The target was the bacterial ribosomal silencing factor RsfS.

Target sequence: MMKNSDLKVLTEVAQAIYDKKGFNILVLDVREICTMTDYFIIAEGTVDRHVRAISQSIDDQLAKHGQHPYHIEGEQDGDWVVMDYTDFVVHLFIPDLREKYALEDLWKNGRIVDVQIDISRPEIKRGA

Starting antibody Fv, numbered sequentially along each chain: VH: EVQLVESGAEVKKPGSSVKVSCKASGDTSRRYVLSWVRQAPGQGLEWMGGIIRIFGMINYAQKFQGRVTITADESTSTAYMELSSLRSEDTAVYYCARIPLLPHYIQKDDNGKDVWGQGTTVTVSS VL: QSALTQPASVSGSLGQSVTISCTGSSSDFNDYSFVSWYQQHPGKAPNLMIYDGTRASGVSNRFSGSKSGNTASLTISGLQAEDEADYYCSSLSIGSGAVFGGGTKLTVL

Structure prediction before any mutation:
């Protein structure tokens, strides 16, 4: 079962994405199907610059408590940015790539995590 | 540059298992598929299964479902393919291969190209 | 055996063009699949030539790939002796895995 500390961090990341107008935010529990990480956080930005801004927002937010990605990839291009925090991995896409990779196949193998985002901020676009 | 080094040749009896390792060096990208592909003497390429580490996904070809197990050890950059219940028809060269997920990356001269192991010959005879 | 169908062999003369076909199912060639072409010389591992229409670094522009419906095609123009090899198509779906064609031996006359 998910620990409260896991939910807190996942919620914090989702909030950072929302605050930068990221959309189609999906959090998946993959502990029963993946040996390399526990959770995925998947979201979109409209264009490469937006994806990079979302990535920076996540990095800035988690750095406040000393948490940094173990590996980050794709930020120069911005079409697909991966931020690996070991226990969870963030995937940020432009819409064309999210569609191309048929992410619905990924979702069939994981359990959706319901994160509670503070909606008193700018309107959030709820993911699937 | 990325290199994949596989374990050495094996001679096996029918009904046994074989486990082939594939050690990666020089690789900083995680946006790739690591596939196991075999080729029997005089025959074509046959995809057995693969792992997409960044998505935590392992897929197996239906023909091998139930007989093949693919695992990976991140700390040693080594993947493994184990094939059980060996038959003489399993005699082949077994390759591991790293294929990038983003097509435009195959135009790069380092982490964007496909990389193949040298192949592991497995001979199954009684 | 692979699920994709290729002719067993094709041939062409030096300087001419050849086309190698690869036929699969609608699930092999949908909008979410990545179609690739590999070249393999005897005794060597395969080498990726075309990936979703993109030529790999160092691959001559004499090689081009296309896809229409359930058929992918590799066209090699200006045939040279070193083009004599086995050619394999492949389809990759991120959620389902990959499949190879049966391979085509190209003979340069």
């Amino acid at each position: 079962m998910m620990k409260n500390s896991d939910l807190k961090v996942l919620t914090e990341v989702a909030q950072a994405i929302y605050d930068k107008k990221g959309f189609n935010i999906l959090v998946l529990d993959v502990r029963e199907i993946c040996t390399m990480t526990d959770y995925f956080i998947i979201a979109e930005g409209t264009v490469d610059r937006h994806v990079r801004a979302i990535s920076q927002s996540i990095d800035d937010q988690l750095a406040k408590h000393g948490q940094h990605p173990y590996h980050i990839e794709g930020e120069q291009d911005g079409d697909w940015v991966v931020m690996d925090y070991t226990d969870f991995v963030v995937h940020l896409f432009i819409p064309d790539l999210r569609e191309k990779y048929a992410l619905e196949d990924l979702w069939k193998n994981g359990r959706i995590v319901d994160v509670q985002i503070d909606i008193s901020r700018p309107e959030i676009k709820r993911g699937a | 540059e990325v290199q994949l080094v596989e374990s050495g040749a094996e001679v096996k009896k029918p009904g046994s298992s074989v486990k082939v390792s594939c050690k990666a060096s020089g690789d900083t990208s995680r946006r790739y598929v690591l596939s196991w592909v075999r080729q029997a003497p005089g025959q074509g390429l046959e995809w057995m299964g693969g792992i997409i580490r960044i998505f935590g996904m392992i897929n197996y070809a239906q023909k091998f479902q139930g007989r093949v197990t693919i695992t990976a050890d991140e700390s040693t950059s080594t993947a493994y393919m184990e094939l059980s219940s060996l038959r003489s028809e399993d005699t082949a060269v077994y390759y591991c291969a790293r294929i990038p997920l983003l097509p435009h990356y195959i135009q790069k001269d380092d982490n964007g190209k496909d990389v193949w192991g040298q192949g592991t010959t497995v001979t199954v005879s009684s | 055996q692979s699920a994709l169908t290729q002719p067993a062999s094709v041939s062409g003369s030096l300087g001419q063009s050849v086309t190698i076909s690869c036929t699969g199912s609608s699930s092999d060639f949908n909008d979410y699949s990545f179609v690739s072409w590999y070249q393999q010389h005897p005794g060597k591992a395969p080498n990726l030539m075309i990936y979703d229409g993109t030529r790999a670094s160092g691959v001559s522009n004499r090689f081009s790939g296309s896809k229409s419906g359930n058929t992918a095609s590799l066209t090699i123009s200006g045939l040279q002796a070193e083009d004599e090899a086995d050619y394999y198509c492949s389809s990759l779906s991120i959620g389902s895995g990959a499949v190879f064609g049966g391979g085509t031996k190209l003979t340069v006359l």

All structures and outcomes were computational predictions, and none was measured in an assay.

## Variant 1

Light-chain Asp52→Leu likely weakened engagement with the target relative to the starting design, which remained the baseline. This CDR-L2 aspartate had formed a salt bridge with target Lys100, whereas leucine could only rest against the lysine. Heavy-chain Arg53 also lost contact with target Met36. Nonpolar packing was apparently a poor substitute for the charge pair.

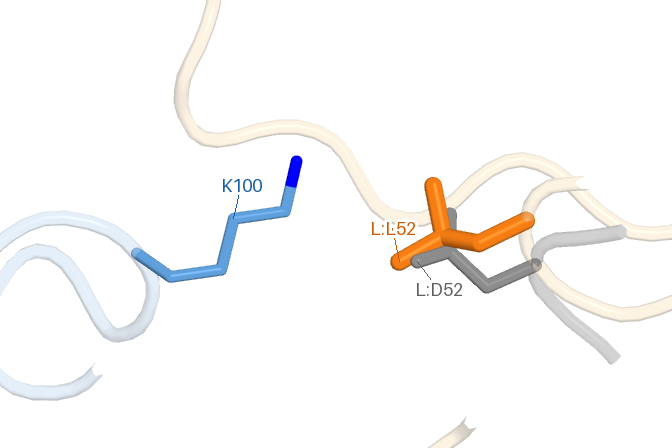
Light-chain Asp52→Leu beside target Lys100, with the old side chain in gray, the new one in orange and the target residue in blue. The close-ups each come from a single predicted structure, whose polar contacts are dashed; the text follows the consensus of the predictions, so the two can differ.

## Variant 2

With heavy-chain Leu101→Val and light-chain Ser93→Asp, the modelled association seemed to deteriorate, and the baseline was kept. In CDR-H3, valine still met target Trp80, as leucine had. In CDR-L3, serine had grazed target Asp105, but aspartate found no stable partner. Among other shifts, light-chain Ser33 lost its backbone hydrogen bond to target Lys100. The shorter reach of valine or repulsion between the aspartates could have contributed, but the replacements were not tested separately.

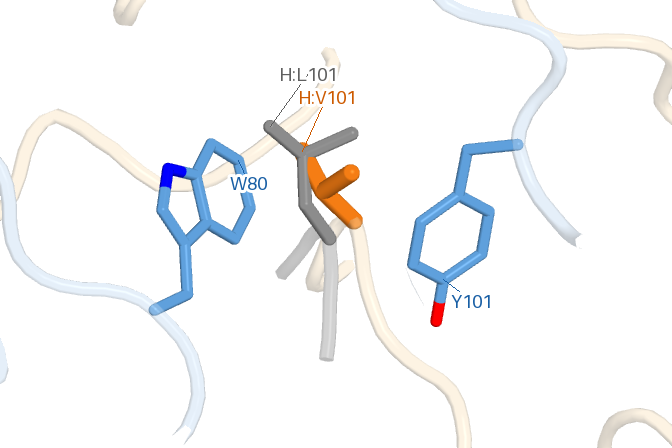
Heavy-chain Leu101→Val with target Trp80 and Tyr101.

## Variant 3

The binding prediction for heavy-chain Arg53→Ala and Ile54→Leu, both in CDR-H2, was a loss, and neither was retained. Alanine scarcely reached target Met36, against which arginine had packed. Leucine kept the contacts of isoleucine with target Trp80 and Val82 but lost target His91. Either the truncation or the altered branching may have loosened the fit of the loop.

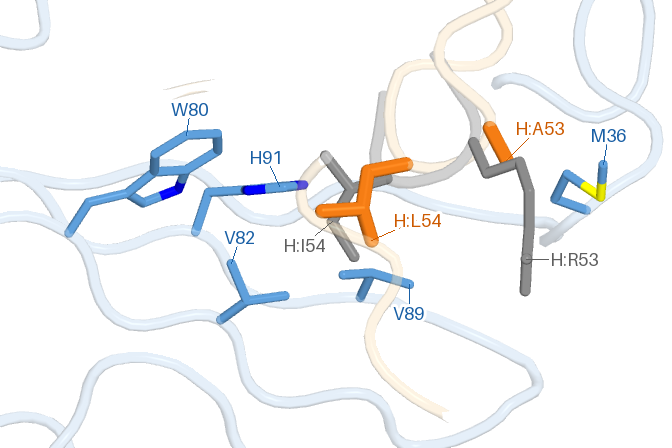
Heavy-chain Arg53→Ala and Ile54→Leu with target Met36, Trp80, Val82 and His91.

## Variant 4

For light-chain Ile94→Val, predicted binding improved relative to the baseline, and this variant took its place. Both side chains packed from CDR-L3 against target Tyr101. The smaller valine may have fitted more easily beside the ring, but the unchanged contacts did not explain the gain.

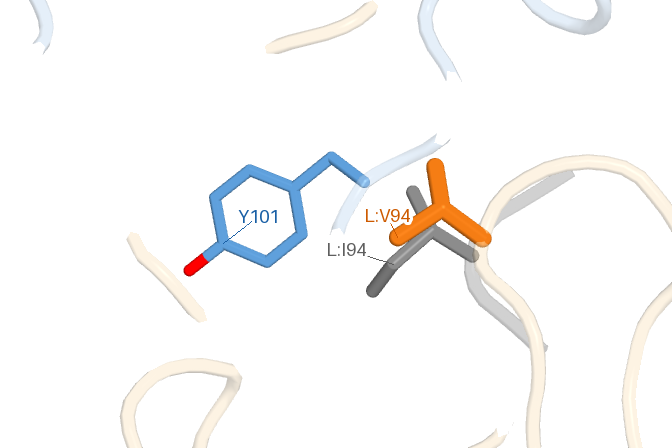
Light-chain Ile94→Val with target Tyr101.

## Variant 5

When heavy-chain Arg31→Val and Lys108→Tyr were made together, computed binding went down sharply, and the baseline stood. In CDR-H1, arginine had lain against target Glu73, Trp80 and Val82, forming a salt bridge with the glutamate and a hydrogen bond to the tryptophan backbone. In CDR-H3, lysine had paired with target Asp77. The variant could not be placed reliably on the target, so its contacts were unknown. Removing both charge pairs along with much of the arginine's packing surface was a plausible cause.

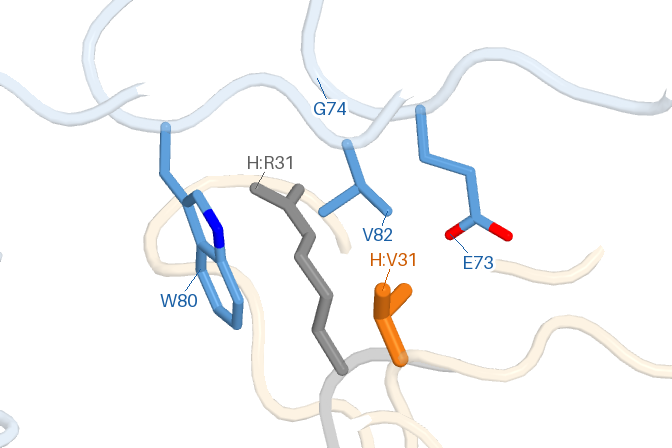
Heavy-chain Arg31→Val with target Glu73, Gly74, Trp80 and Val82.

## Variant 6

With heavy-chain Leu102→Tyr, the binder was predicted to hold the target less firmly, so leucine was kept. This CDR-H3 residue had contacted target Trp80 and Leu97, while tyrosine retained only the tryptophan. Despite added packing elsewhere, heavy-chain Tyr105 lost its hydrogen bond to target Asp77, and heavy-chain Arg31 lost target Val82. The larger, rigid ring probably suited this site less well than an aliphatic group.

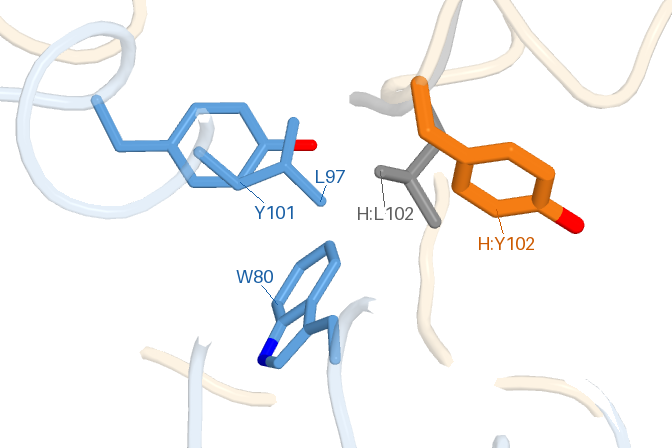
Heavy-chain Leu102→Tyr with target Trp80, Leu97 and Tyr101.

## Variant 7

Heavy-chain Ile54→Met caused predicted engagement to fade markedly and was not carried forward. Methionine preserved packing with target Trp80 and His91 and a backbone hydrogen bond to the histidine. However, both this position and heavy-chain Arg31 lost contact with target Val82. A long, flexible side chain seemed less able than a compact, branched one to cover that hydrophobic patch on the target's strands.

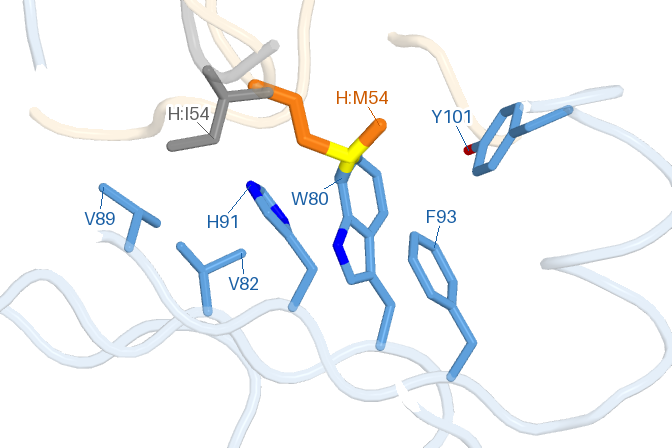
Heavy-chain Ile54→Met with target Trp80, Val82, Val89, His91, Phe93 and Tyr101.

## Variant 8

With heavy-chain Ile54→Val, the modelled association seemed to improve, and the replacement joined light-chain Val94 in the baseline. The new valine stayed against target Trp80 and Val82 but gave up the packing and backbone hydrogen bond with target His91. Light-chain Val94 gained contact with target Leu106. Taken with the methionine result, this suggested that a small β-branched side chain seated on target Val82 mattered more than reaching the histidine.

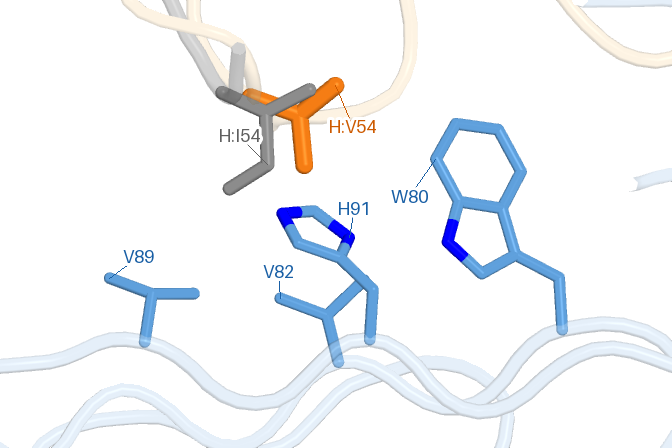
Heavy-chain Ile54→Val with target Trp80, Val82, Val89 and His91.

## Variant 9

The binding prediction for heavy-chain Arg31→Phe with light-chain Leu92→Phe was a gain, and both entered the baseline. Heavy-chain Phe31 covered target Glu73, Trp80 and Val82, as arginine had, without the salt bridge or hydrogen bond. New packing arose between heavy-chain Arg30, Phe55 and Leu101 and target Asp84, Phe40 and Tyr101, respectively. An aromatic ring may have suited this partly nonpolar surface. Light-chain position 92, in CDR-L3, had no consistent target contact before or after, but an indirect contribution could not be excluded.

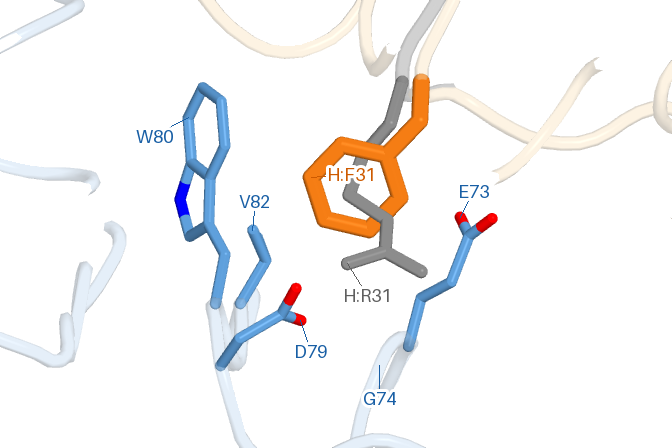
Heavy-chain Arg31→Phe with target Glu73, Gly74, Asp79, Trp80 and Val82.

## Variant 10

For light-chain Tyr32→Phe, predicted binding persisted essentially unchanged, and the baseline kept tyrosine. The CDR-L1 tyrosine had rested on target Ala102, whereas phenylalanine only brushed target Glu99 and Lys100. Neither the hydroxyl group nor the alanine contact appeared to contribute much.

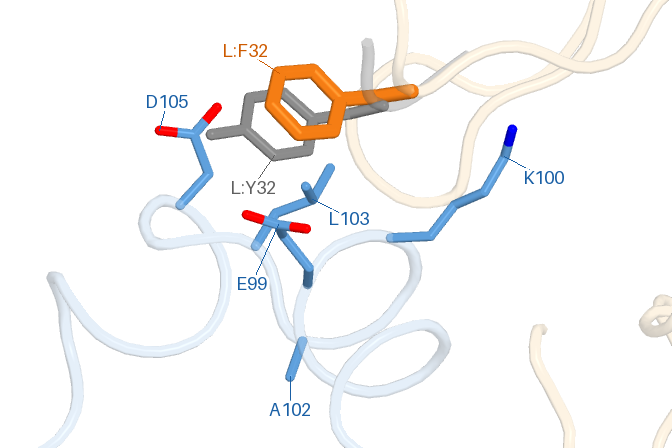
Light-chain Tyr32→Phe with target Glu99, Lys100 and Ala102.

## Variant 11

When light-chain Phe34→Gln was made, computed binding stayed about level, and the replacement was not adopted. This CDR-L1 phenylalanine had packed against target Lys100 and Tyr101. Glutamine kept the lysine contact and hydrogen-bonded to the tyrosine. That polar interaction may have offset the loss of the ring and of contacts elsewhere, including the hydrogen bond from heavy-chain His104 to target Asp79.

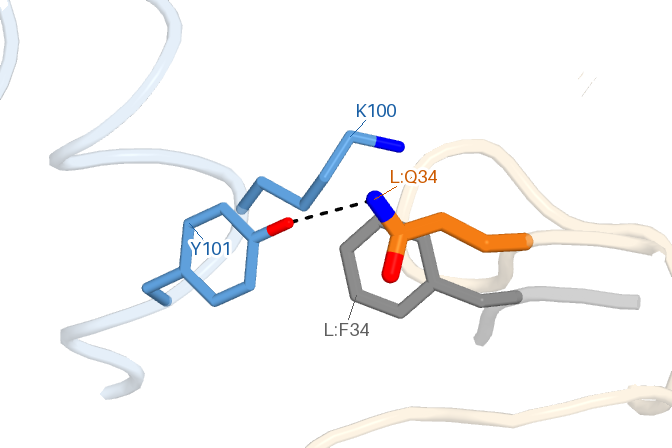
Light-chain Phe34→Gln with target Lys100 and Tyr101.

## Variant 12

With heavy-chain Phe31→Met and Val54→His, the binder was predicted to hold the target far less firmly, and both were discarded. Methionine contacted the same residues as phenylalanine. Histidine kept target Val82 and made a backbone hydrogen bond to target His91, but lost target Trp80. Heavy-chain Phe55 also parted from target Phe40, although heavy-chain Arg53 gained a salt bridge with target Asp84. A polar ring in place of the compact valine could have disturbed the hydrophobic packing, but its effect could not be separated from that of methionine.

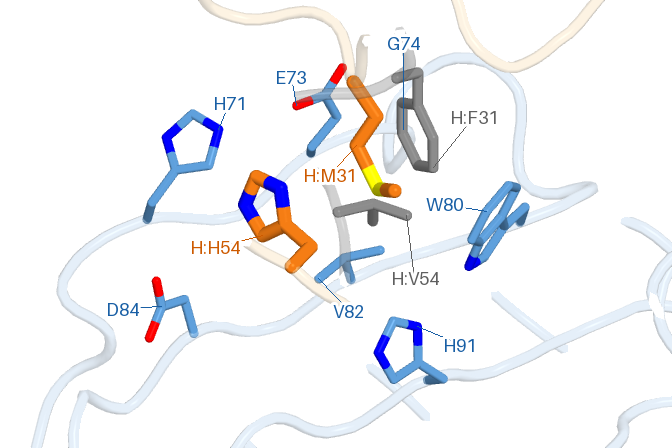
Heavy-chain Phe31→Met and Val54→His with target Glu73, Trp80, Val82, Asp84 and His91.

## Variant 13

Heavy-chain Leu101→Arg greatly weakened predicted engagement, leaving the baseline as it was. Leucine had packed against target Trp80 and Tyr101 and made a backbone hydrogen bond to the latter. Arginine made no lasting contact, and heavy-chain Val54 and Leu102 lost target Val82 and Leu97, respectively. The aromatic surface apparently could not accommodate a long, charged side chain, and the disturbance seemed to spread to neighbouring contacts.

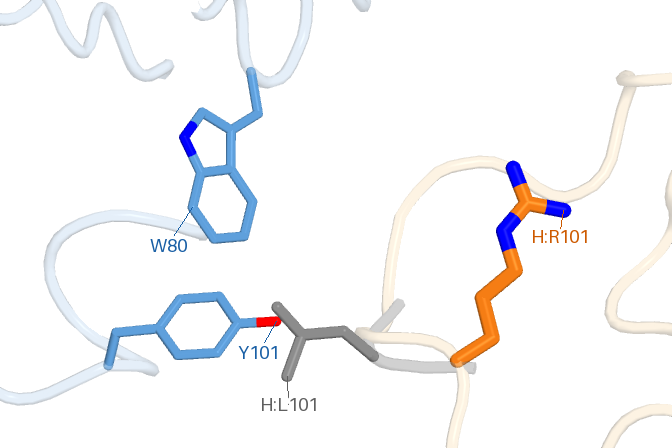
Heavy-chain Leu101→Arg with target Trp80 and Tyr101.

## Variant 14

With heavy-chain Phe55→Ser, the modelled association seemed to deteriorate severely, and phenylalanine was retained. Its ring had extended from CDR-H2 into a largely hydrophobic pocket formed by target Phe40, Trp80, His91, Leu103, Leu106 and Trp107. Serine made only glancing contact with target Cys34 and Phe40, and heavy-chain Leu102 and His104 lost their interactions with target Leu97 and Asp79. The small, polar side chain most likely left the pocket unfilled.

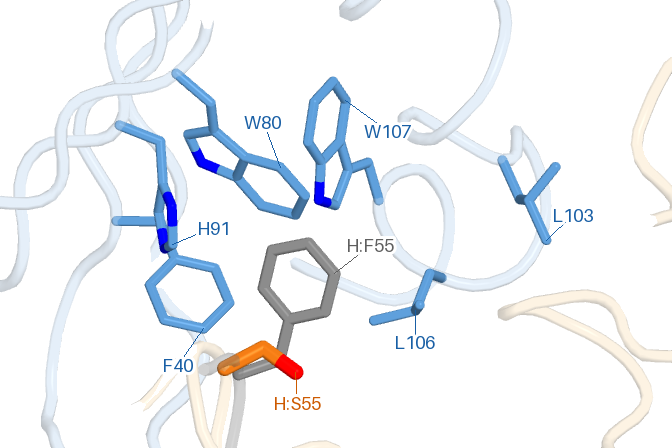
Heavy-chain Phe55→Ser with target Phe40, Trp80, His91, Leu103, Leu106 and Trp107.

## Variant 15

For light-chain Tyr32→Leu, predicted binding remained close to that of the baseline, which was kept. Leucine lay against target Leu103 instead of target Ala102, and light-chain Ser33 lost its backbone hydrogen bond to target Lys100. As with phenylalanine, the contacts moved with little consequence, suggesting a tolerant position.

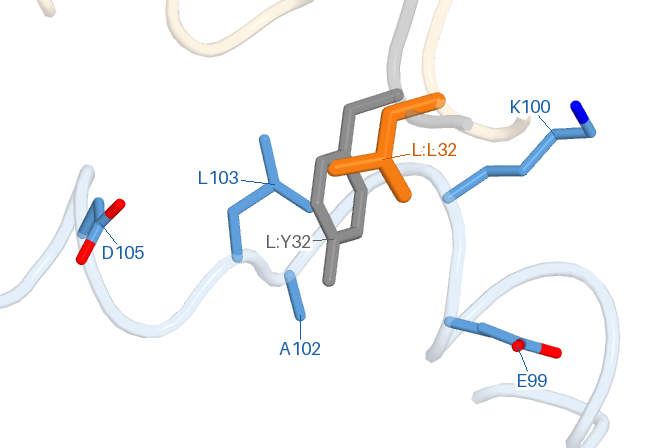
Light-chain Tyr32→Leu with target Lys100, Ala102 and Leu103.

## Final design

Variant 9 was the best design overall. It carried heavy-chain Arg31→Phe and Ile54→Val together with light-chain Leu92→Phe and Ile94→Val. Its predicted binding was far better than that of the starting design, and its interface was modelled with confidence.

Final sequence: VH: EVQLVESGAEVKKPGSSVKVSCKASGDTSRFYVLSWVRQAPGQGLEWMGGIIRVFGMINYAQKFQGRVTITADESTSTAYMELSSLRSEDTAVYYCARIPLLPHYIQKDDNGKDVWGQGTTVTVSS VL: QSALTQPASVSGSLGQSVTISCTGSSSDFNDYSFVSWYQQHPGKAPNLMIYDGTRASGVSNRFSGSKSGNTASLTISGLQAEDEADYYCSSFSVGSGAVFGGGTKLTVL

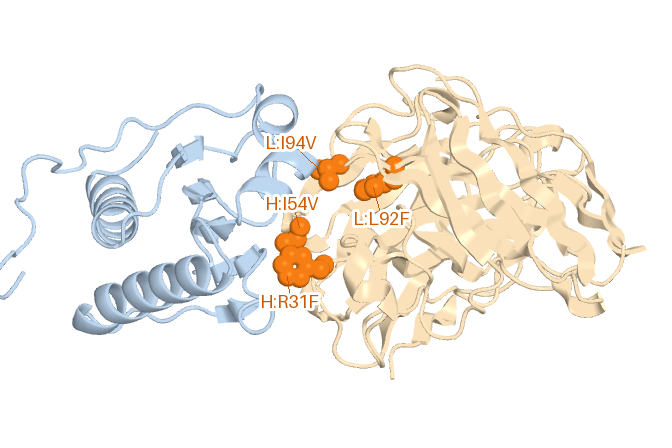
The whole final complex, with the target in pale blue, the binder in pale orange and the side chains that differ from the start as orange spheres.

## What the predictions favoured

The predictions favoured a closely fitted hydrophobic core, supplied by the heavy chain around target Trp80. Heavy-chain Phe55 provided a large ring for the adjoining pocket, while heavy-chain Leu101 and Leu102 covered target Trp80, Leu97 and Tyr101 between them. Heavy-chain position 54 did best with a small β-branched residue against target Trp80 and Val82. Phenylalanine suited heavy-chain position 31, although it was tested only alongside light-chain Phe92.

Polar contacts surrounded this core. An acidic side chain at light-chain position 52, facing target Lys100, was preferred to leucine. The final model also paired heavy-chain Arg30 with target Asp84 and heavy-chain Lys108 with target Asp77, though neither salt bridge was tested alone. In the light chain, valine outperformed isoleucine at position 94, while positions 32 and 34 tolerated the replacements tried.

The predictions argued most strongly against a small polar residue at heavy-chain position 55, a long charged one at 101 and a long flexible one at 54, and also disfavoured a bulky aromatic at heavy-chain position 102. Hydrophobicity alone was not enough in this core, where the favoured side chains also appeared to match the target in size and branching.